# Side-chain requirements of a nanobody interface with a DUF86 protein

The starting design was a nanobody (VHH) modelled against a largely helical surface of a DUF86 domain-containing protein from Brevundimonas, which it touched with its three CDR loops and part of its framework. All structures here were predicted, and each verdict on binding came from computed scoring of the interface, not from measurement.

Target sequence: MSDEADANLIAEILDAAGRVKSYIATEGREGFMRQTQVYDAVCMNLLRTGECARFLSDGIKTRLPDIPWLDIVNLRNRVAHSYETLKPDVLWLIASISLPELDQALRSLDDV

Starting nanobody: EVQLVESGGGLVQAGGSLRLFCAASGFSISPFAMAWLRQAPGKRREWVATISSDGTTVYADSVKDRFTISRDNAKNTVSLQMNSLKPEDTAIYFCARFHVWGGILDDGALTYWGQGTQVTVSS

In silico complex, binder last:
Amino acid sequence: MSDEADANLIAEILDAAGRVKSYIATEGREGFMRQTQVYDAVCMNLLRTGECARFLSDGIKTRLPDIPWLDIVNLRNRVAHSYETLKPDVLWLIASISLPELDQALRSLDDV
Amino acid sequence: EVQLVESGGGLVQAGGSLRLFCAASGFSISPFAMAWLRQAPGKRREWVATISSDGTTVYADSVKDRFTISRDNAKNTVSLQMNSLKPEDTAIYFCARFHVWGGILDDGALTYWGQGTQVTVSS
């Protein structure tokens, strides 16, 4: 509801995105697919992202209508409750393509 | 009014090459990831390649090192260069605006695509 609450949620999403970017830059797709630690760390930060997206206000979400907020929130539920059904190929695409796009969209709100 | 129109398909012999084109209208591709998917007869739709808004590319293992996805934001187009084609590459190829969050690899809940373009690779 408050602008401060949204700012904190956005900052947490940006932190999570930065960590994923660092992990996959260091380990590559091969490391992500082969190393359980890397895979689990990426998934945890995707969970953080979806949890924060769940609580973002409609004020923020309507400013970024091209972001599929419901799908991001649903990903959090899949990580939390159906971890064994996650498809590594899909998670790699989320980590390497979609999460950087969300990061950039959120940063566009901060830069004026 | 959003449309994606695929072209460039055809019949080609194994080992040959083909270049597919996708023209977008009704929206700008510039801020979006774009993808190619394919569907072989009797099979589920399969993700082939994705190109991010900044030009980062990712490929399915089955096409890696043989296919190259590219984009031309000024022309609002996406291309797929397909080399070393195999009979198993035979499929209808679709271009899509791709958001990965929804698990797009086996079903797109809200993907923009056209009727596709047929690629047939003879042995």

Residues were numbered sequentially along each chain, not by an antibody scheme. In CDR3, Trp101 lay among target Pro68, Asp71, Ile72, Leu75, Ile94, Ser98, Leu99 and Leu102. Target Leu93 and Ile97 formed a hydrophobic patch covered by framework, CDR2 and CDR3 side chains. Hydrogen bonds joined the backbone of binder Ala33 to target Glu101, and binder Arg97 to the backbone of target Asp66. Each step was made from, and compared with, the best design so far, called the baseline.

## Step 1: Ser52 to Trp

Mutating Ser52 to Trp in CDR2 gave a design predicted to bind far worse. The serine had rested against target Ile97, and the variant could not be placed reliably. An indole was probably too large for this space.

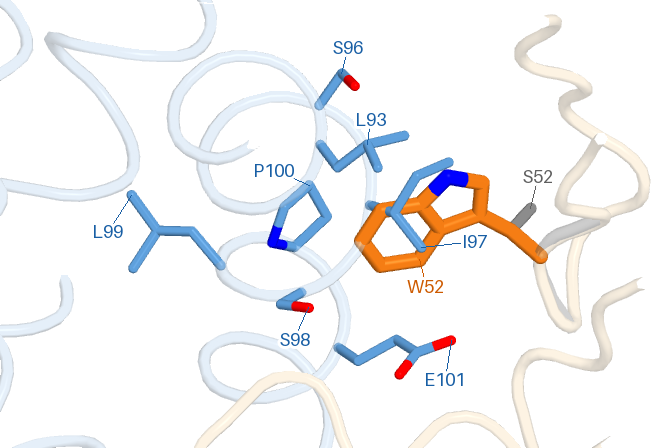
Ser52 to Trp, laid onto the baseline pose near target Ser96, Ile97 and Ser98, with the old side chain gray, the new one orange and target residues blue. Here and below, any dashes link polar atoms that lie close in one sampled model; a bond that most other predictions lack is treated as absent in the text.

## Step 2: Arg97 to Gln

With Arg97 changed to Gln in CDR3, the nanobody was predicted to bind worse. Arginine had donated a hydrogen bond to the backbone of target Asp66. The shorter, neutral glutamine may have suited this acidic neighbourhood less well, although its pose was uncertain.

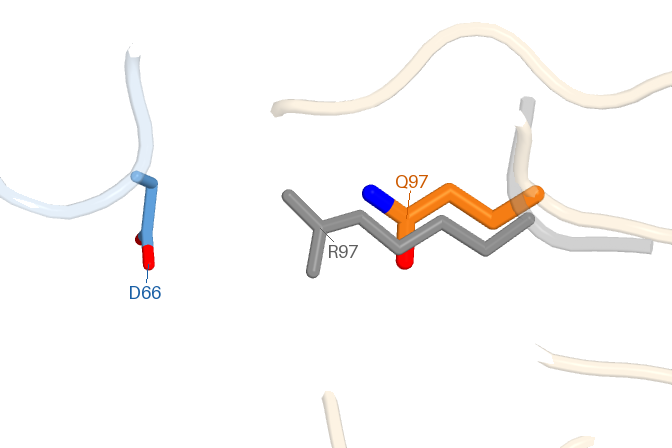
Arg97 to Gln beside target Asp66.

## Step 3: Ser53 to Val

Ser53 to Val, in CDR2, improved predicted binding and was carried forward. Serine had only grazed target Glu101, whereas valine packed against target Gln104, plausibly because its branched side chain offered more nonpolar surface. Elsewhere, binder Arg97 gained a salt bridge to target Glu101 and binder Trp101 a backbone hydrogen bond to target Arg78, while binder Phe98 loosened from target Leu93.

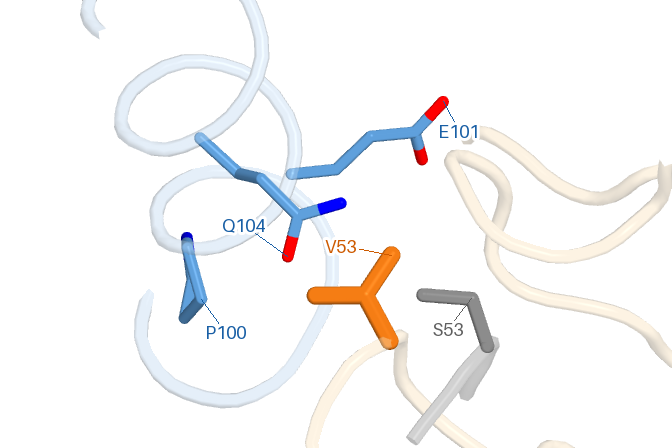
Ser53 to Val with target Pro100, Glu101 and Gln104.

## Step 4: Phe98 to Leu and Gly102 to Ser

The CDR3 pair Phe98 to Leu and Gly102 to Ser was predicted to bind far worse than the new baseline. Phe98 had lightly touched target Leu93, Ile97, Ser98 and Glu101, and Gly102 had made a backbone hydrogen bond to target Arg78. No dependable pose emerged, and this step alone could not apportion the loss.

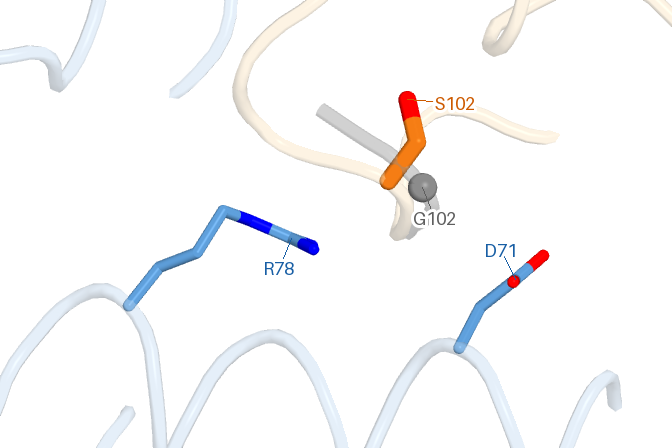
Gly102 to Ser near target Asp71 and Arg78.

## Step 5: Ala33 to Lys

Predicted binding fell sharply when Ala33 in CDR1 was mutated to Lys. The alanine backbone had bonded to target Glu101. Although lysine could in principle pair with that carboxylate, the variant found no settled position, suggesting too little room for a long side chain.

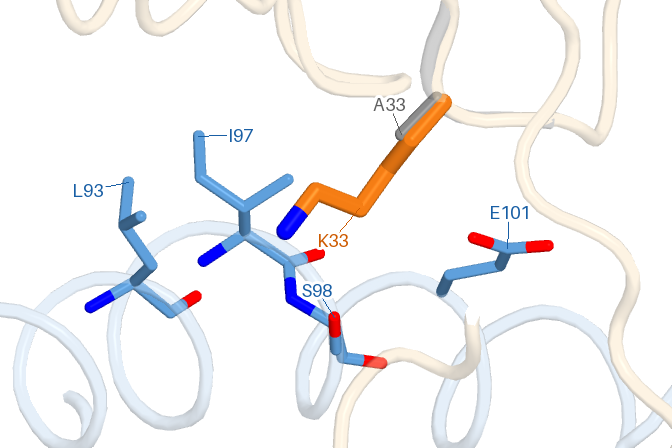
Ala33 to Lys, superposed on the baseline pose, with target Leu93, Ile97, Ser98 and Glu101.

## Step 6: Pro31 to Ser and Arg97 to Asn

A variant combining Pro31 to Ser in CDR1 with Arg97 to Asn was predicted to bind far worse. Proline had merely skirted target Glu101 and Gln104, but arginine had engaged both target Asp66 and Glu101. The new complex was too uncertain to interpret. Losing the positive charge was a likely contributor, given step 2, though losing proline's rigidity may also have mattered.

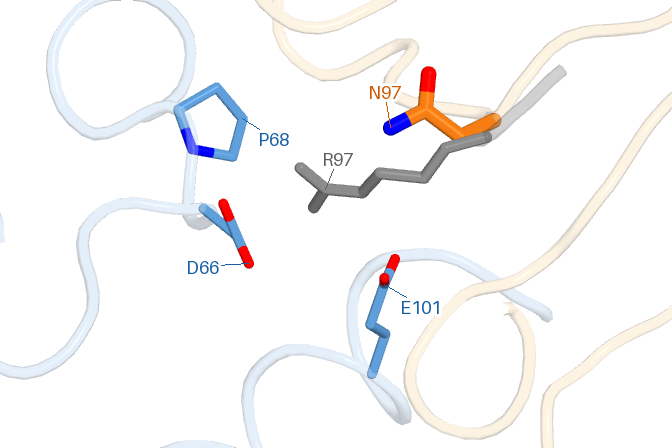
Arg97 to Asn with target Asp66, Pro68 and Glu101.

## Step 7: Phe98 to Leu

On its own, Phe98 to Leu made predicted binding far worse. It left no reliable pose and was sufficient for a loss like that of step 4, so the effect of Ser102 remained unknown. The ring's light contacts did not explain so large a cost; it may have supported the shape of CDR3.

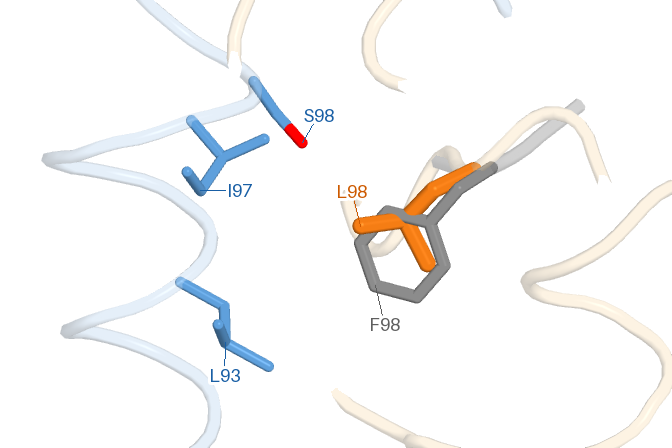
Phe98 to Leu near target Leu93, Ile97 and Ser98.

## Step 8: Trp101 to Phe

Changing Trp101 to Phe produced a nanobody expected to bind worse. Phenylalanine occupied the same pocket but no longer reached target Leu75, and the backbone hydrogen bond to target Arg78 was absent. The larger indole apparently filled the site more completely.

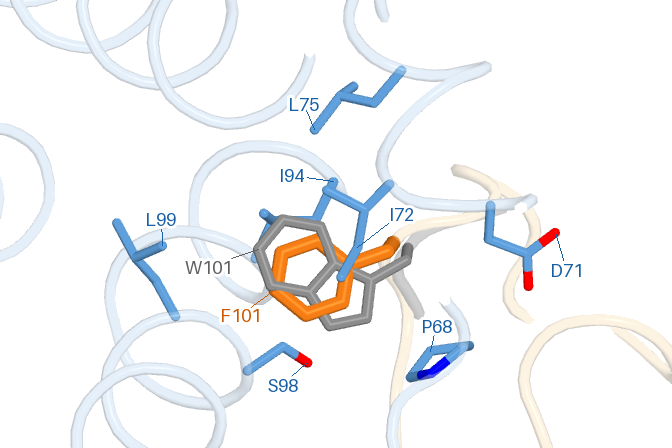
Trp101 to Phe among target Pro68, Asp71, Ile72, Leu75 and Ile94.

## Step 9: Ser52 to Tyr

The Ser52 to Tyr variant was predicted to bind far worse. As with tryptophan, an aromatic ring replaced a small side chain against target Ile97 and no trustworthy placement resulted, strengthening the inference of crowding.

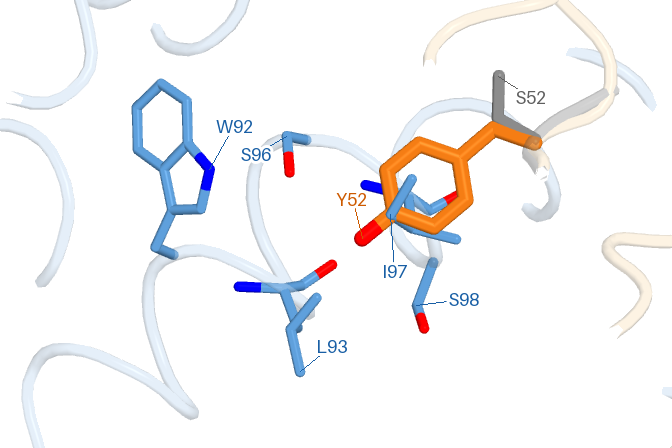
Ser52 to Tyr, overlaid on the baseline pose, with target Trp92, Leu93, Ser96 and Ile97.

## Step 10: Val100 to Ala and Ile104 to Asp

Together, Val100 to Ala and Ile104 to Asp in CDR3 gave a design predicted to bind far better, which became the baseline. Alanine kept valine's packing against target Leu93 and Ile94 and added a backbone hydrogen bond to target Ser98, perhaps by letting the loop sit closer. Isoleucine had made no consistent contact, whereas aspartate formed a salt bridge with target Lys87. The two polar contacts gained in step 3 disappeared. Neither mutation was tested alone, so the gain belonged to the pair.

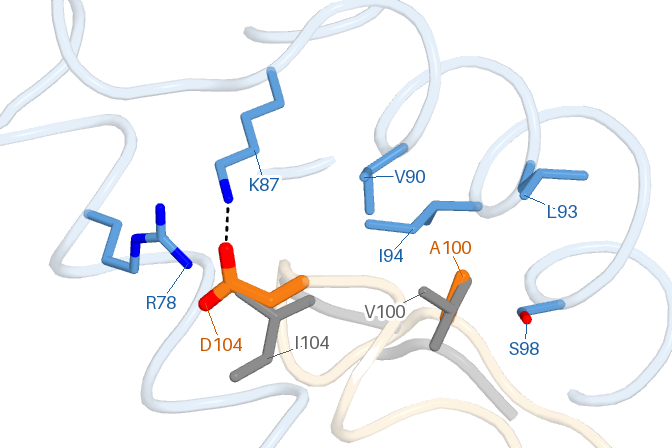
Val100 to Ala and Ile104 to Asp with target Lys87, Leu93, Ile94 and Ser98.

## Step 11: Gly103 to Glu

Gly103 to Glu, also in CDR3, weakened predicted binding. Glycine had brushed target Arg78, Lys87 and Val90, and glutamate now lay against that arginine. Binder Trp101 regained its bond to target Arg78, but binder Ala100 lost its packing on target Leu93 and Ile94, and binder Arg97 exchanged a salt bridge with target Asp66 for one with Glu101. The added side chain may have shifted the loop off its hydrophobic seat.

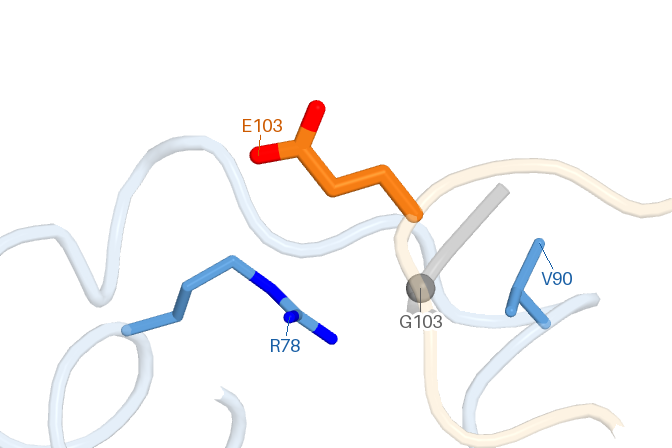
Gly103 to Glu beside target Arg78 and Val90.

## Step 12: Phe32 to Tyr and His99 to Phe

With Phe32 to Tyr in CDR1 and His99 to Phe in CDR3, the design was predicted to bind far worse. Tyrosine retained contact with target Asp66 and added a hydrogen bond, phenylalanine met target Pro68 as histidine had, and binder Arg97 gained a salt bridge to target Glu101. These contacts did not account for the loss.

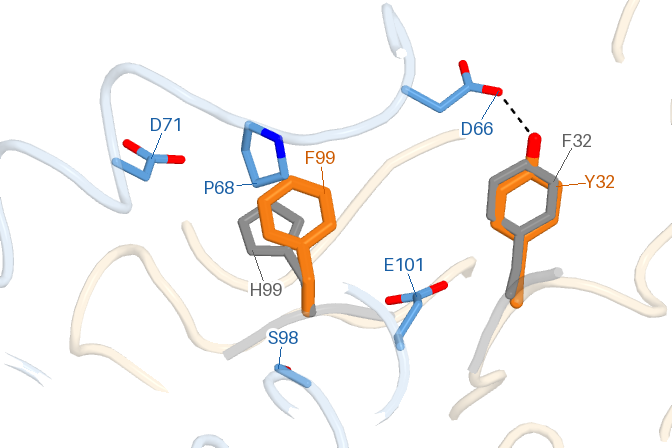
Phe32 to Tyr and His99 to Phe with target Asp66, Pro68, Asp71 and Glu101.

## Step 13: Val53 to Ile

Mutation of Val53 to Ile left predicted binding about the same, and valine was retained. Valine had by now packed against target Glu101 and Gln104; isoleucine kept only the latter, while binder Trp101 recovered its bond to target Arg78. The extra carbon seemed to offer no net benefit.

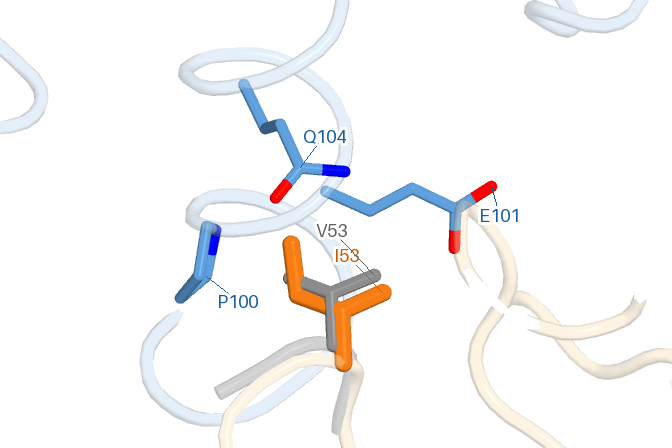
Val53 to Ile with target Pro100, Glu101 and Gln104.

## Step 14: Phe32 to Ser and Val58 to Phe

Worse binding was predicted for Phe32 to Ser combined with Val58 to Phe. In CDR2, the new ring added target Ser96 to valine's contacts with Leu93 and Ile97. In CDR1, serine gave up the packing on target Asp66 and scarcely reached target Glu101. Binder Ser52 also lost its packing on target Ile97, although binder Asp104 gained a salt bridge to target Arg78. Either mutation could have been responsible.

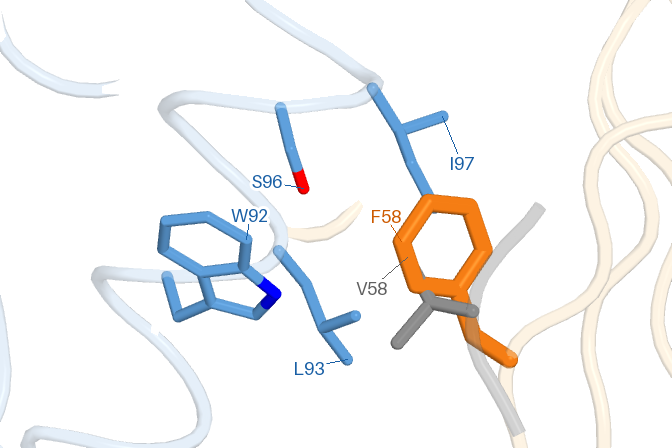
Val58 to Phe near target Trp92, Leu93, Ser96 and Ile97.

## Step 15: Gly102 to Met

The nanobody carrying Gly102 to Met was predicted to bind worse. Glycine's backbone hydrogen bond to target Arg78 gave way to methionine packing against target Asp71. A nonpolar side chain beside a carboxylate was probably a poor exchange, and the loop may have needed glycine's flexibility.

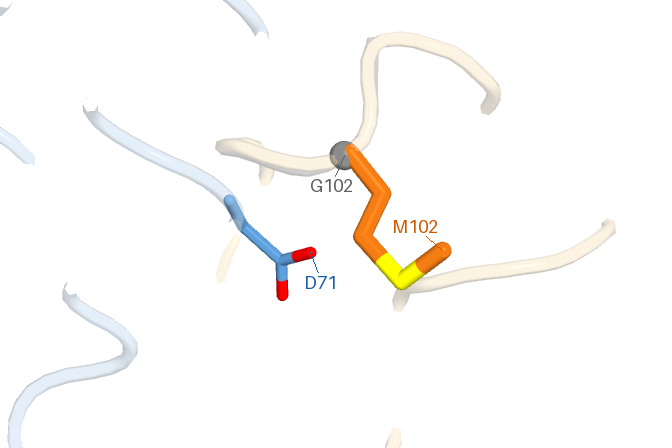
Gly102 to Met beside target Asp71.

## Step 16: Ser52 to Gly

Ser52 to Gly yielded a design predicted to bind better, and the mutation was kept. Glycine made only marginal contact with target Ile97, where serine had packed, but binder Thr56 now settled against that residue. Removing the side chain may have let CDR2 fit more closely, consistent with the results for tryptophan and tyrosine.

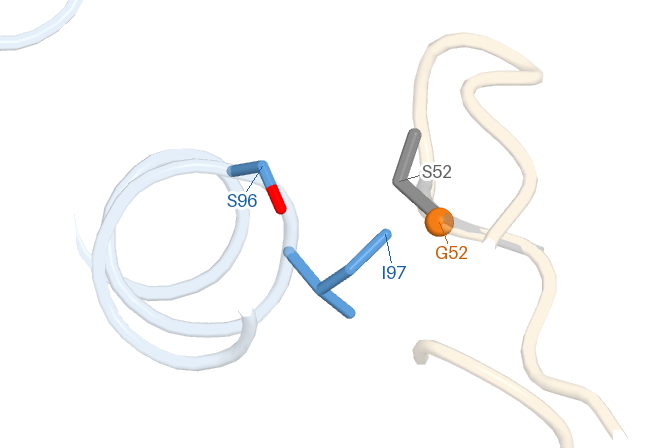
Ser52 to Gly with target Ser96 and Ile97.

## The design with Gly52, Val53, Ala100 and Asp104

The best design overall combined Ser52 to Gly, Ser53 to Val, Val100 to Ala and Ile104 to Asp. It was predicted to bind far better than the start, with a confidently modelled interface.

Final nanobody: EVQLVESGGGLVQAGGSLRLFCAASGFSISPFAMAWLRQAPGKRREWVATIGVDGTTVYADSVKDRFTISRDNAKNTVSLQMNSLKPEDTAIYFCARFHAWGGDLDDGALTYWGQGTQVTVSS

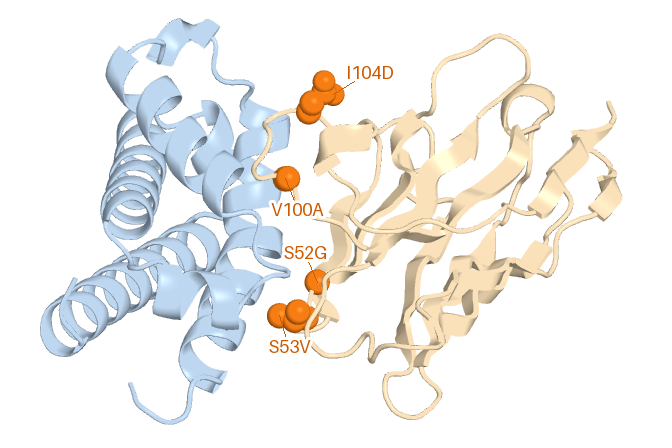
The final complex, with the target pale blue, the binder pale orange and side chains that differ from the start as orange spheres.

The predictions favored a binder that filled the pocket around target Ile72, Leu75 and Ile94 with Trp101 and covered target Leu93 and Ile97. On the binder, they preferred an aromatic Phe98, a positive Arg97 facing target Asp66, and a branched nonpolar side chain at position 53. Ala100 and Asp104 were favored as a pair, although the salt bridge to target Lys87 was not among the final design's steady contacts.

Elsewhere on the binder, small residues were preferred: glycine at 52, 102 and 103, and alanine at 33. The predictions argued against aromatic rings at 52, against the long side chains tried at 33, 102 and 103, and against pairing Tyr32 with Phe99, even where such changes added contacts.